# Reshaping a minibinder's interface with an acyl-CoA thioesterase

The target is an acyl-CoA thioesterase from Kurthia sibirica.

Target sequence: MMKETYIEDFEKWQKDFTFYEDIEVRFSETDMLGHLNNSVPFIYFESARMKFMGDSKLFNDFTAEDNPIVPVVADIQCDFLGQIFFGETVRIYTKYTRIGNSSVEIHYMGVVSGDIRLTGRGTVVQMDSTTGRSSKWTTEQLDILKSINIY

The site centers on a helical face bearing F42, I43, S47, M50 and K51. Around it lie a largely hydrophobic strand (V70 to I76), a loop carrying D61, F62 and T63, and polar residues including E21, R26 and N37.

The starting binder has 72 residues: GYRVRPEVKKNPDGSLLVIVDIEPIDPDYNEPFPPGFSEEDTEDVGDFRITVTVEVSEDGQHMRITIRIRPL

Computed backbone of the complex, before any changes:
Amino acid sequence: MMKETYIEDFEKWQKDFTFYEDIEVRFSETDMLGHLNNSVPFIYFESARMKFMGDSKLFNDFTAEDNPIVPVVADIQCDFLGQIFFGETVRIYTKYTRIGNSSVEIHYMGVVSGDIRLTGRGTVVQMDSTTGRSSKWTTEQLDILKSINIY
Amino acid sequence: GYRVRPEVKKNPDGSLLVIVDIEPIDPDYNEPFPPGFSEEDTEDVGDFRITVTVEVSEDGQHMRITIRIRPL
């Protein structure tokens, strides 16, 4: 059913991506046949998200000693649409999509030579590490989220 | 789908450790992760050094992703 997928209009969804990073497939990331191990796209997604978050400055000082606010990865999904091989470069696109009160949904698209090989999604929740409870986005954070890859 | 169990730790040195424990739920995804697979990638992003580590259990049914965020 369409409501059970996170991509409802593939052409529109694809066109909204702007941020990307290129990742070269390492030999250690492949099996004996040269195929990318199925655990590796999760590394690619997390690395791309952290780069995207840094570029967007959403969590500029979350490592500050007296700041209890931390990002938590609440879920993650990877869909494998095609094989990826050693020697290929994977372009991982990342965008924010749905903005909750203390969370944001992120979508990913992995492209090799113009072909989509991966899609994915995840949810990041802002949490107060001292209380263990979610923490609402500040006005500044909301402005950042709304200014980048708006739906 | 996957079951995801998140955890976050803030170390005394100011670094942040984001842990994501993943296990498959759907029998259609019952291919195990590569048993014992481990890989790590480190990059500098803005004012941070980001290390992403993946570790797969020996039975291939559990994957831990660890994201270490350290200020430069």
């Amino acid at each position: 059913m369409m409501k059970e997928t996170y991509i409802e209009d593939f052409e529109k969804w694809q066109k909204d991506f702007t941020f990307y990073e290129d990742i070269e497939v390492r030999f250690s990331e492949t099996d004996m046949l040269g195929h990318l191990n199925n655990s590796v796209p999760f590394i690619y997604f997390e690395s791309a998200r952290m780069k995207f978050m840094g570029d967007s400055k959403l969590f500029n000082d979350f490592t500050a000693e007296d700041n209890p606010i931390v990002p938590v990865v609440a879920d993650i999904q990877c869909d494998f649409l095609g094989q990826i091989f050693f020697g290929e470069t994977v372009r991982i696109y990342t965008k924010y999509t749905r903005i909750g009160n203390s969370s944001v949904e992120i979508h990913y698209m992995g492209v090799v030579s113009g072909d989509i090989r991966l899609t994915g999604r995840g949810t990041v929740v802002q949490m107060d590490s001292t209380t263990g409870r979610s923490s609402k986005w500040t006005t500044e954070q909301l402005d950042i989220l709304k200014s980048i890859n708006i739906y | 789908g996957y079951r995801v169990r998140p955890e976050v730790k803030k170390n005394p040195d100011g670094s942040l450790l984001v842990i994501v424990d993943i296990e498959p739920i759907d029998p259609d995804y019952n291919e195990p992760f590569p048993p014992g697979f481990s890989e790590e990638d480190t990059e500098d992003v803005g004012d941070f050094r980001i290390t992403v580590t993946v570790e797969v259990s020996e039975d291939g049914q559990h994957m831990r992703i660890t994201i270490r965020i350290r200020p430069l």

All structures and changes in binding described here are computed, not measured. Each round modifies the working design, the best one so far. Substitutions and "positions" always belong to the binder, while names such as F42 denote target residues.

## Round 1

Changing V to N at position 4, F to L at position 37 and E to H at position 39 weakens predicted binding.

Originally, the valine rests on A74 and D75, the phenylalanine covers E29, N37, S39 and V40, and the glutamate forms a salt bridge with R26. The variant cannot be placed reliably, so lost packing and charge pairing are only plausible causes. The starting design stays.

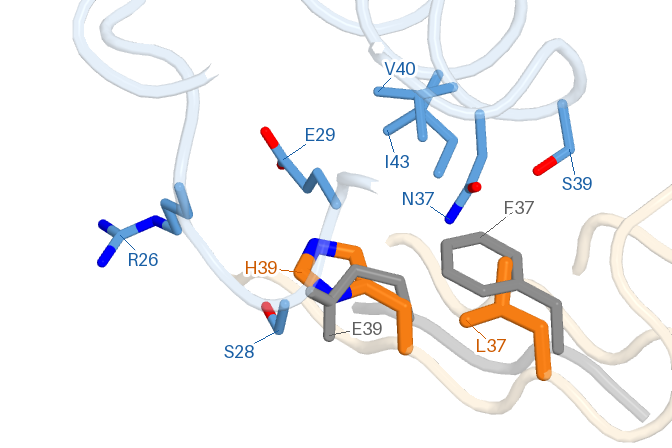
E to H at position 39 and F to L at position 37 near R26 and V40, with old side chains gray, new ones orange and target residues blue. Only one of the repeated predictions is pictured each time, with dashes for its possible hydrogen bonds; a bond that most other predictions lack is treated as absent in the text.

## Round 2

Our calculations indicate that D to K at position 41 with F to E at position 48 strongly favors complex formation.

Where the aspartate hardly reached the target, lysine pairs with E21, hydrogen-bonds to S47 and lies against I23 and I43. At position 48, phenylalanine simply leaned on T63, whereas glutamate hydrogen-bonds to that side chain and the backbone of F62 and T63. Either set of polar contacts could explain the gain. This becomes the working design.

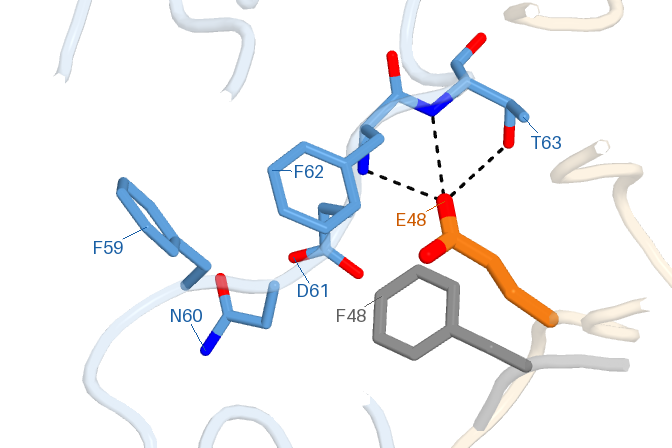
F to E at position 48 beside D61, F62 and T63.

## Round 3

Within the binding region, V to H at position 4 plus I to Y at position 22 is predicted to strongly disfavor binding.

The valine skims V73 to D75, and the isoleucine sits against F42 and I76. Larger, more polar rings may fit poorly here, though no dependable pose confirms this. Neither is kept.

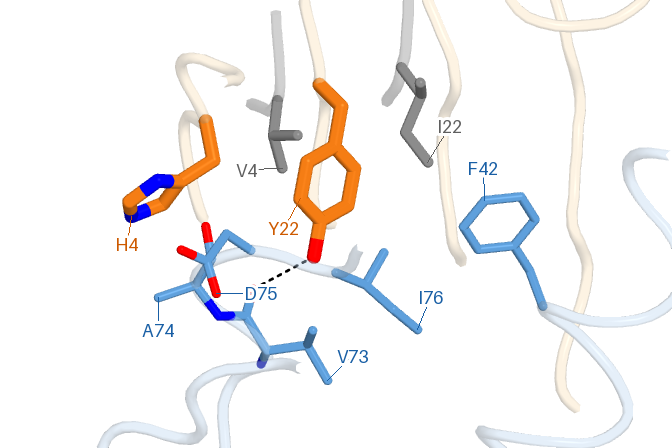
V to H at position 4 and I to Y at position 22 near F42, A74 and I76.

## Round 4

With V to A at position 4, E to I at position 40 and E to F at position 48, the binder is expected to bind far less tightly.

The variant's placement is uncertain, but phenylalanine cannot reproduce glutamate's hydrogen bonds to the T63 loop. Position 40 holds R26 through its backbone and position 4 makes only light contact, so their roles are harder to judge. All three are dropped.

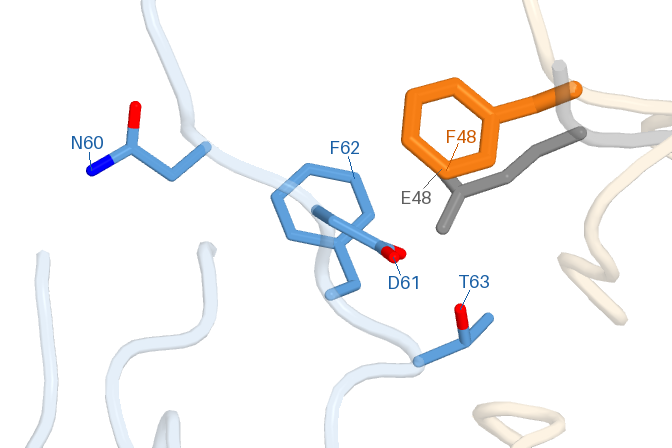
E to F at position 48 beside F62 and T63.

## Round 5

Swapped into the working design, F to H at position 37 and M to A at position 63 severely impair modelled binding.

Both original residues touch S39, and the methionine also covers F42. Alanine may leave a hollow there, but no trustworthy structure emerges to show it. The pair is discarded.

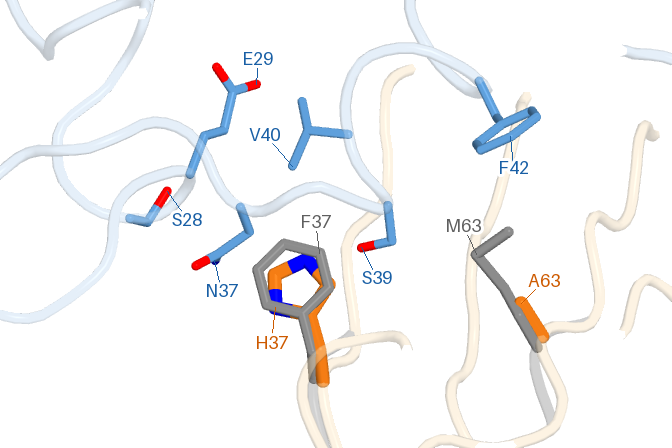
F to H at position 37 and M to A at position 63 around S39 and F42.

## Round 6

Next come L to I at position 16 and F to I at position 37. The prediction is sharply reduced binding.

Position 16 keeps its contacts with F62 and V70. At position 37, isoleucine loses E29 and V40 and only grazes N37 and S39, while lysine 41 of the binder loses its hydrogen bond to S47. Isoleucine's branching near the backbone may suit this spot poorly. The working design stands.

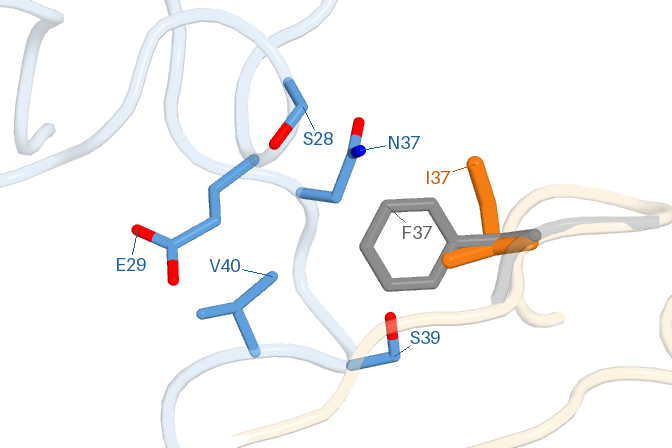
F to I at position 37 near N37, S39 and V40.

## Round 7

Changing F to Y at position 37 and E to R at position 48 greatly weakens predicted binding.

Arginine is a hydrogen-bond donor, so it probably cannot replace glutamate as an acceptor at the T63 loop. Tyrosine adds a hydroxyl to a ring that packed against V40. With no reliable pose the cause stays open, and neither is retained.

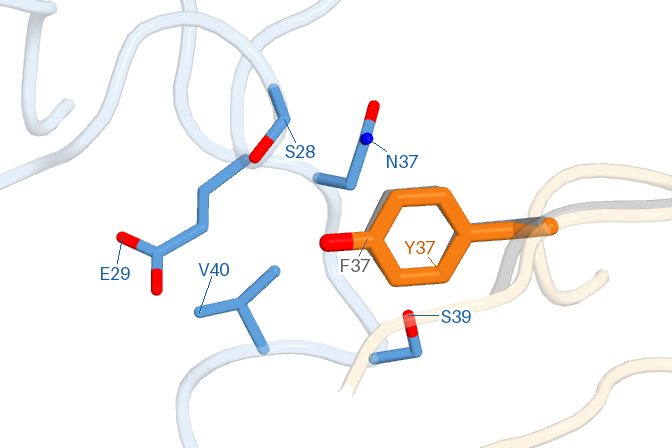
F to Y at position 37 near E29 and V40.

## Round 8

Our calculations indicate that V to M at position 52 with V to W at position 54 strongly disfavors complex formation.

Both valines press on I43, and position 52 also meets E46 and S47. Extra bulk may push the binder's strand off this helix, although the new arrangement is unresolved. The valines stay.

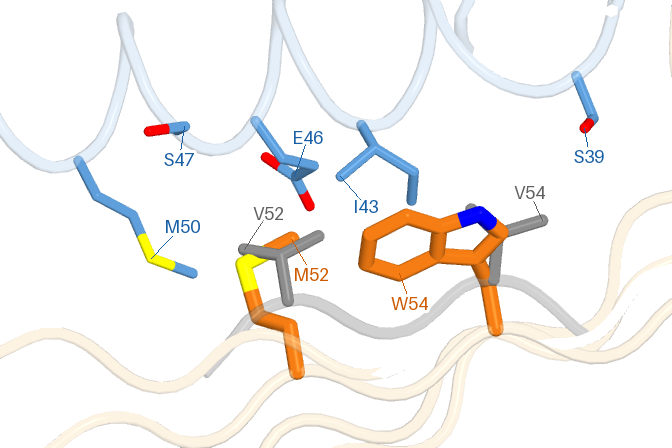
V to M at position 52 and V to W at position 54 near I43 and S47.

## Round 9

Introducing V to I at position 8, E to F at position 31 and F to L at position 33 is predicted to heavily disfavor binding.

The valine fits against V70 and V72, while both loop positions just brush N38. These contacts do not explain so large a loss, and the variant has no credible pose. It is set aside.

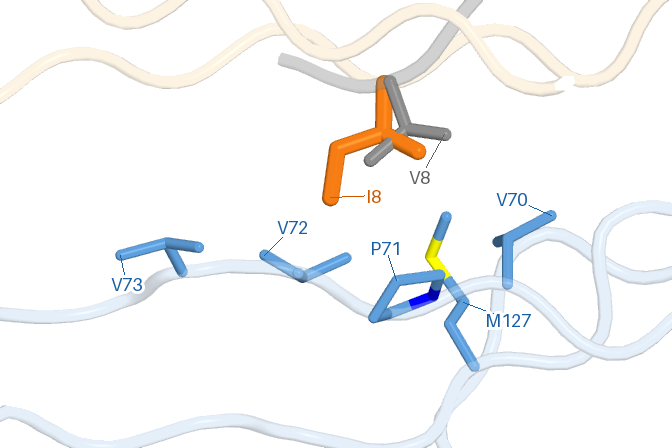
V to I at position 8 near V70 and V72, with the variant overlaid on the earlier design's pose.

## Round 10

With L to F at position 16, E to Y at position 39 and K to D at position 41, the binder is expected to bind much less tightly.

This removes the salt-bridge partners of both R26 and E21 and enlarges the side chain facing F62 and V70. Aspartate might also repel E21, though the geometry is uncertain. Nothing carries forward.

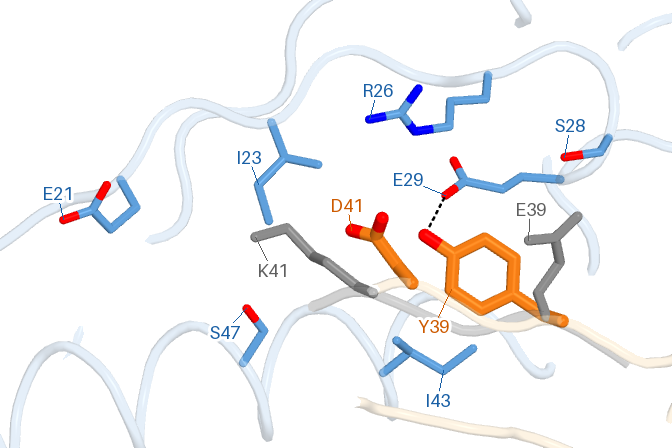
E to Y at position 39 and K to D at position 41 near R26 and E21.

## Round 11

Placed in the working design, E to A at position 43 and V to F at position 52 greatly impair computed binding.

Alanine gives up the hydrogen bond to S47 and the contact with K51. Phenylalanine newly reaches M50, but the lysine at position 41 comes away from I23 and I43. As in round 8, bulk at position 52 may disturb the fit. Both are rejected.

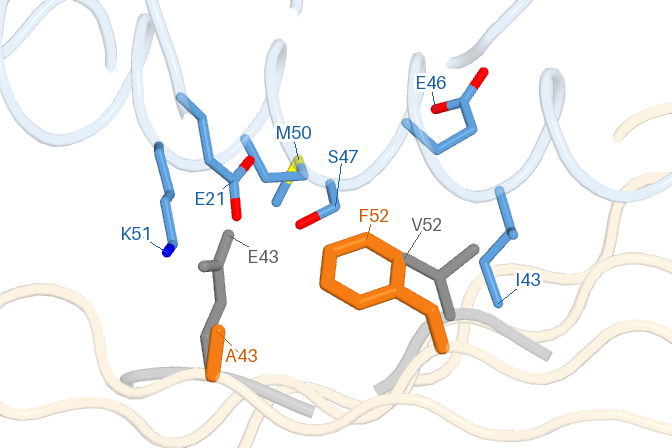
V to F at position 52 and E to A at position 43 near S47, M50 and K51.

## Round 12

For F to N at position 37 with P to A at position 71, the prediction is enhanced binding.

Both new residues touch less, barely reaching N37 and T63 respectively. Elsewhere, position 33 settles against N38 and S39, and position 16 gains P71. Such readjustment may compensate, but the contacts give no clear explanation. The ring at position 37 appears dispensable, and this variant becomes the working design.

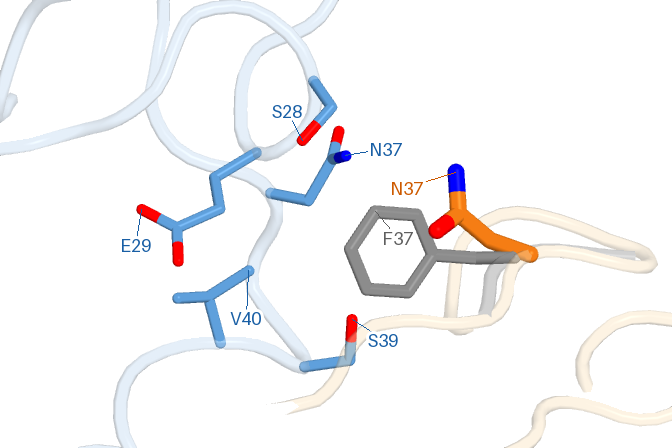
F to N at position 37 near the target's N37 and S39.

## Round 13

Changing P to T at position 34, N to F at position 37 and E to R at position 43 improves predicted binding.

Threonine adds a hydrogen bond to N37, and the restored phenylalanine covers N37, S39 and V40. Arginine turns a like-charge encounter with E21 into a salt bridge and bonds to both the side chain and backbone of S47, despite lying near positive K51. Together these gains seem to outweigh the loss of position 41's bridge to E21 and position 33's packing. All three enter the working design.

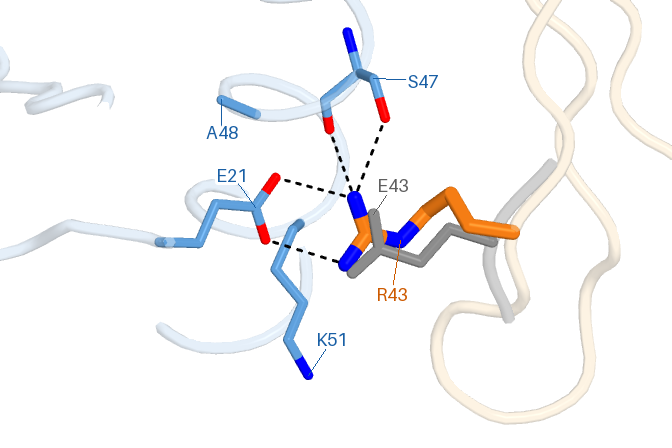
E to R at position 43 among E21, S47 and K51.

## Round 14

Our calculations indicate that I to Q at position 22 with E to M at position 39 strongly disfavors complex formation.

Polar glutamine scarcely contacts the hydrophobic F42 and I76 that isoleucine covered. Methionine finds I43 but forfeits the R26 salt bridge and S28 hydrogen bond. Either loss could matter, and neither substitution is kept.

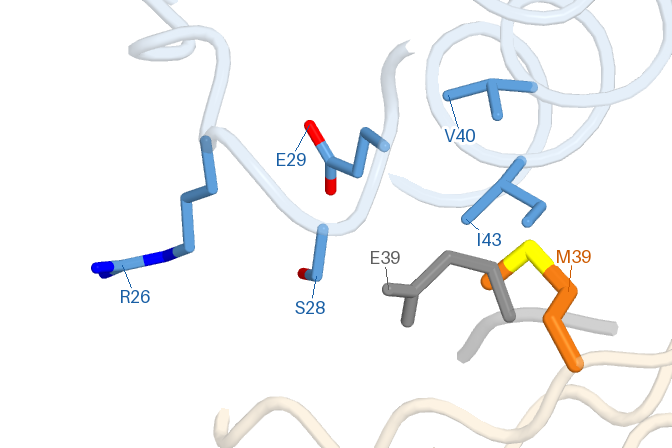
E to M at position 39 near R26, S28 and I43.

## Round 15

At the binding surface, G to D at position 14 plus K to F at position 41 is predicted to strongly disfavor binding.

Phenylalanine makes only glancing contact with I43, where lysine's flexible chain packed. Position 14 stays peripheral, though replacing glycine could strain the backbone. These modest contact changes only partly explain the drop. The working design is unchanged.

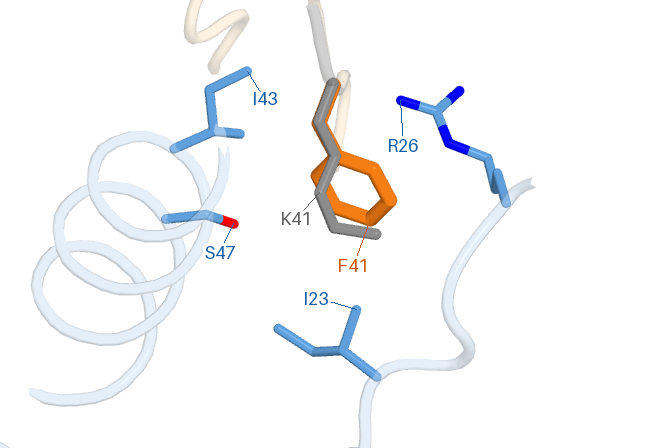
K to F at position 41 near R26, I43 and S47.

## Round 16

With L to N at position 16 and F to W at position 33, the binder is expected to bind less tightly.

Asparagine trades packing on F62 and V70 for a hydrogen bond to the F62 backbone, while position 10 loses its own bond there. Tryptophan gains N38 and S39, but position 37 loses S39. The new contacts seem largely to displace existing ones, and the pair is dropped.

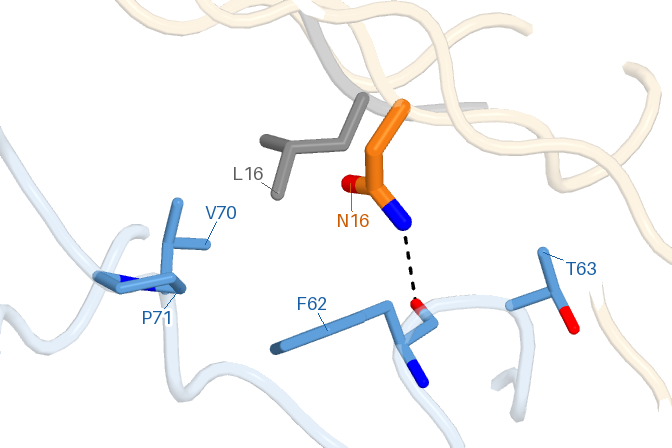
L to N at position 16 beside F62 and V70.

## The resulting design

The best design comes from round 13 and is predicted to bind far better than the start. It carries P to T at position 34, D to K at position 41, E to R at position 43, F to E at position 48 and P to A at position 71.

Final sequence: GYRVRPEVKKNPDGSLLVIVDIEPIDPDYNEPFTPGFSEEKTRDVGDERITVTVEVSEDGQHMRITIRIRAL

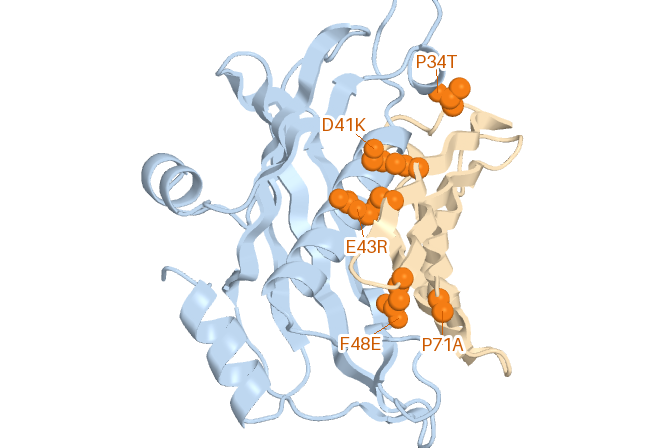
The final complex, with the target pale blue, the binder pale orange and side chains that differ from the start as orange spheres.

## What this target wants

Because substitutions always come in groups, individual preferences are inferences. The predictions favor aliphatic side chains at positions 16 and 22, against F62, V70, F42 and I76, and compact valines at positions 52 and 54 over I43. Hydrophobic positions 50, 63, 65 and 69 complete the cover of F42 and M50.

Around this core, they favor matched polar partners: glutamate at position 39 for R26 and S28, glutamate at position 48 for the T63 loop, long positive side chains at positions 41 and 43 near I43, S47 and E21, and threonine at position 34 for N37. Position 37 accommodates phenylalanine or asparagine, depending on context.

The predictions argue against adding bulk over the central helix, making hydrophobic contacts polar, or giving up these matched charges and hydrogen bonds.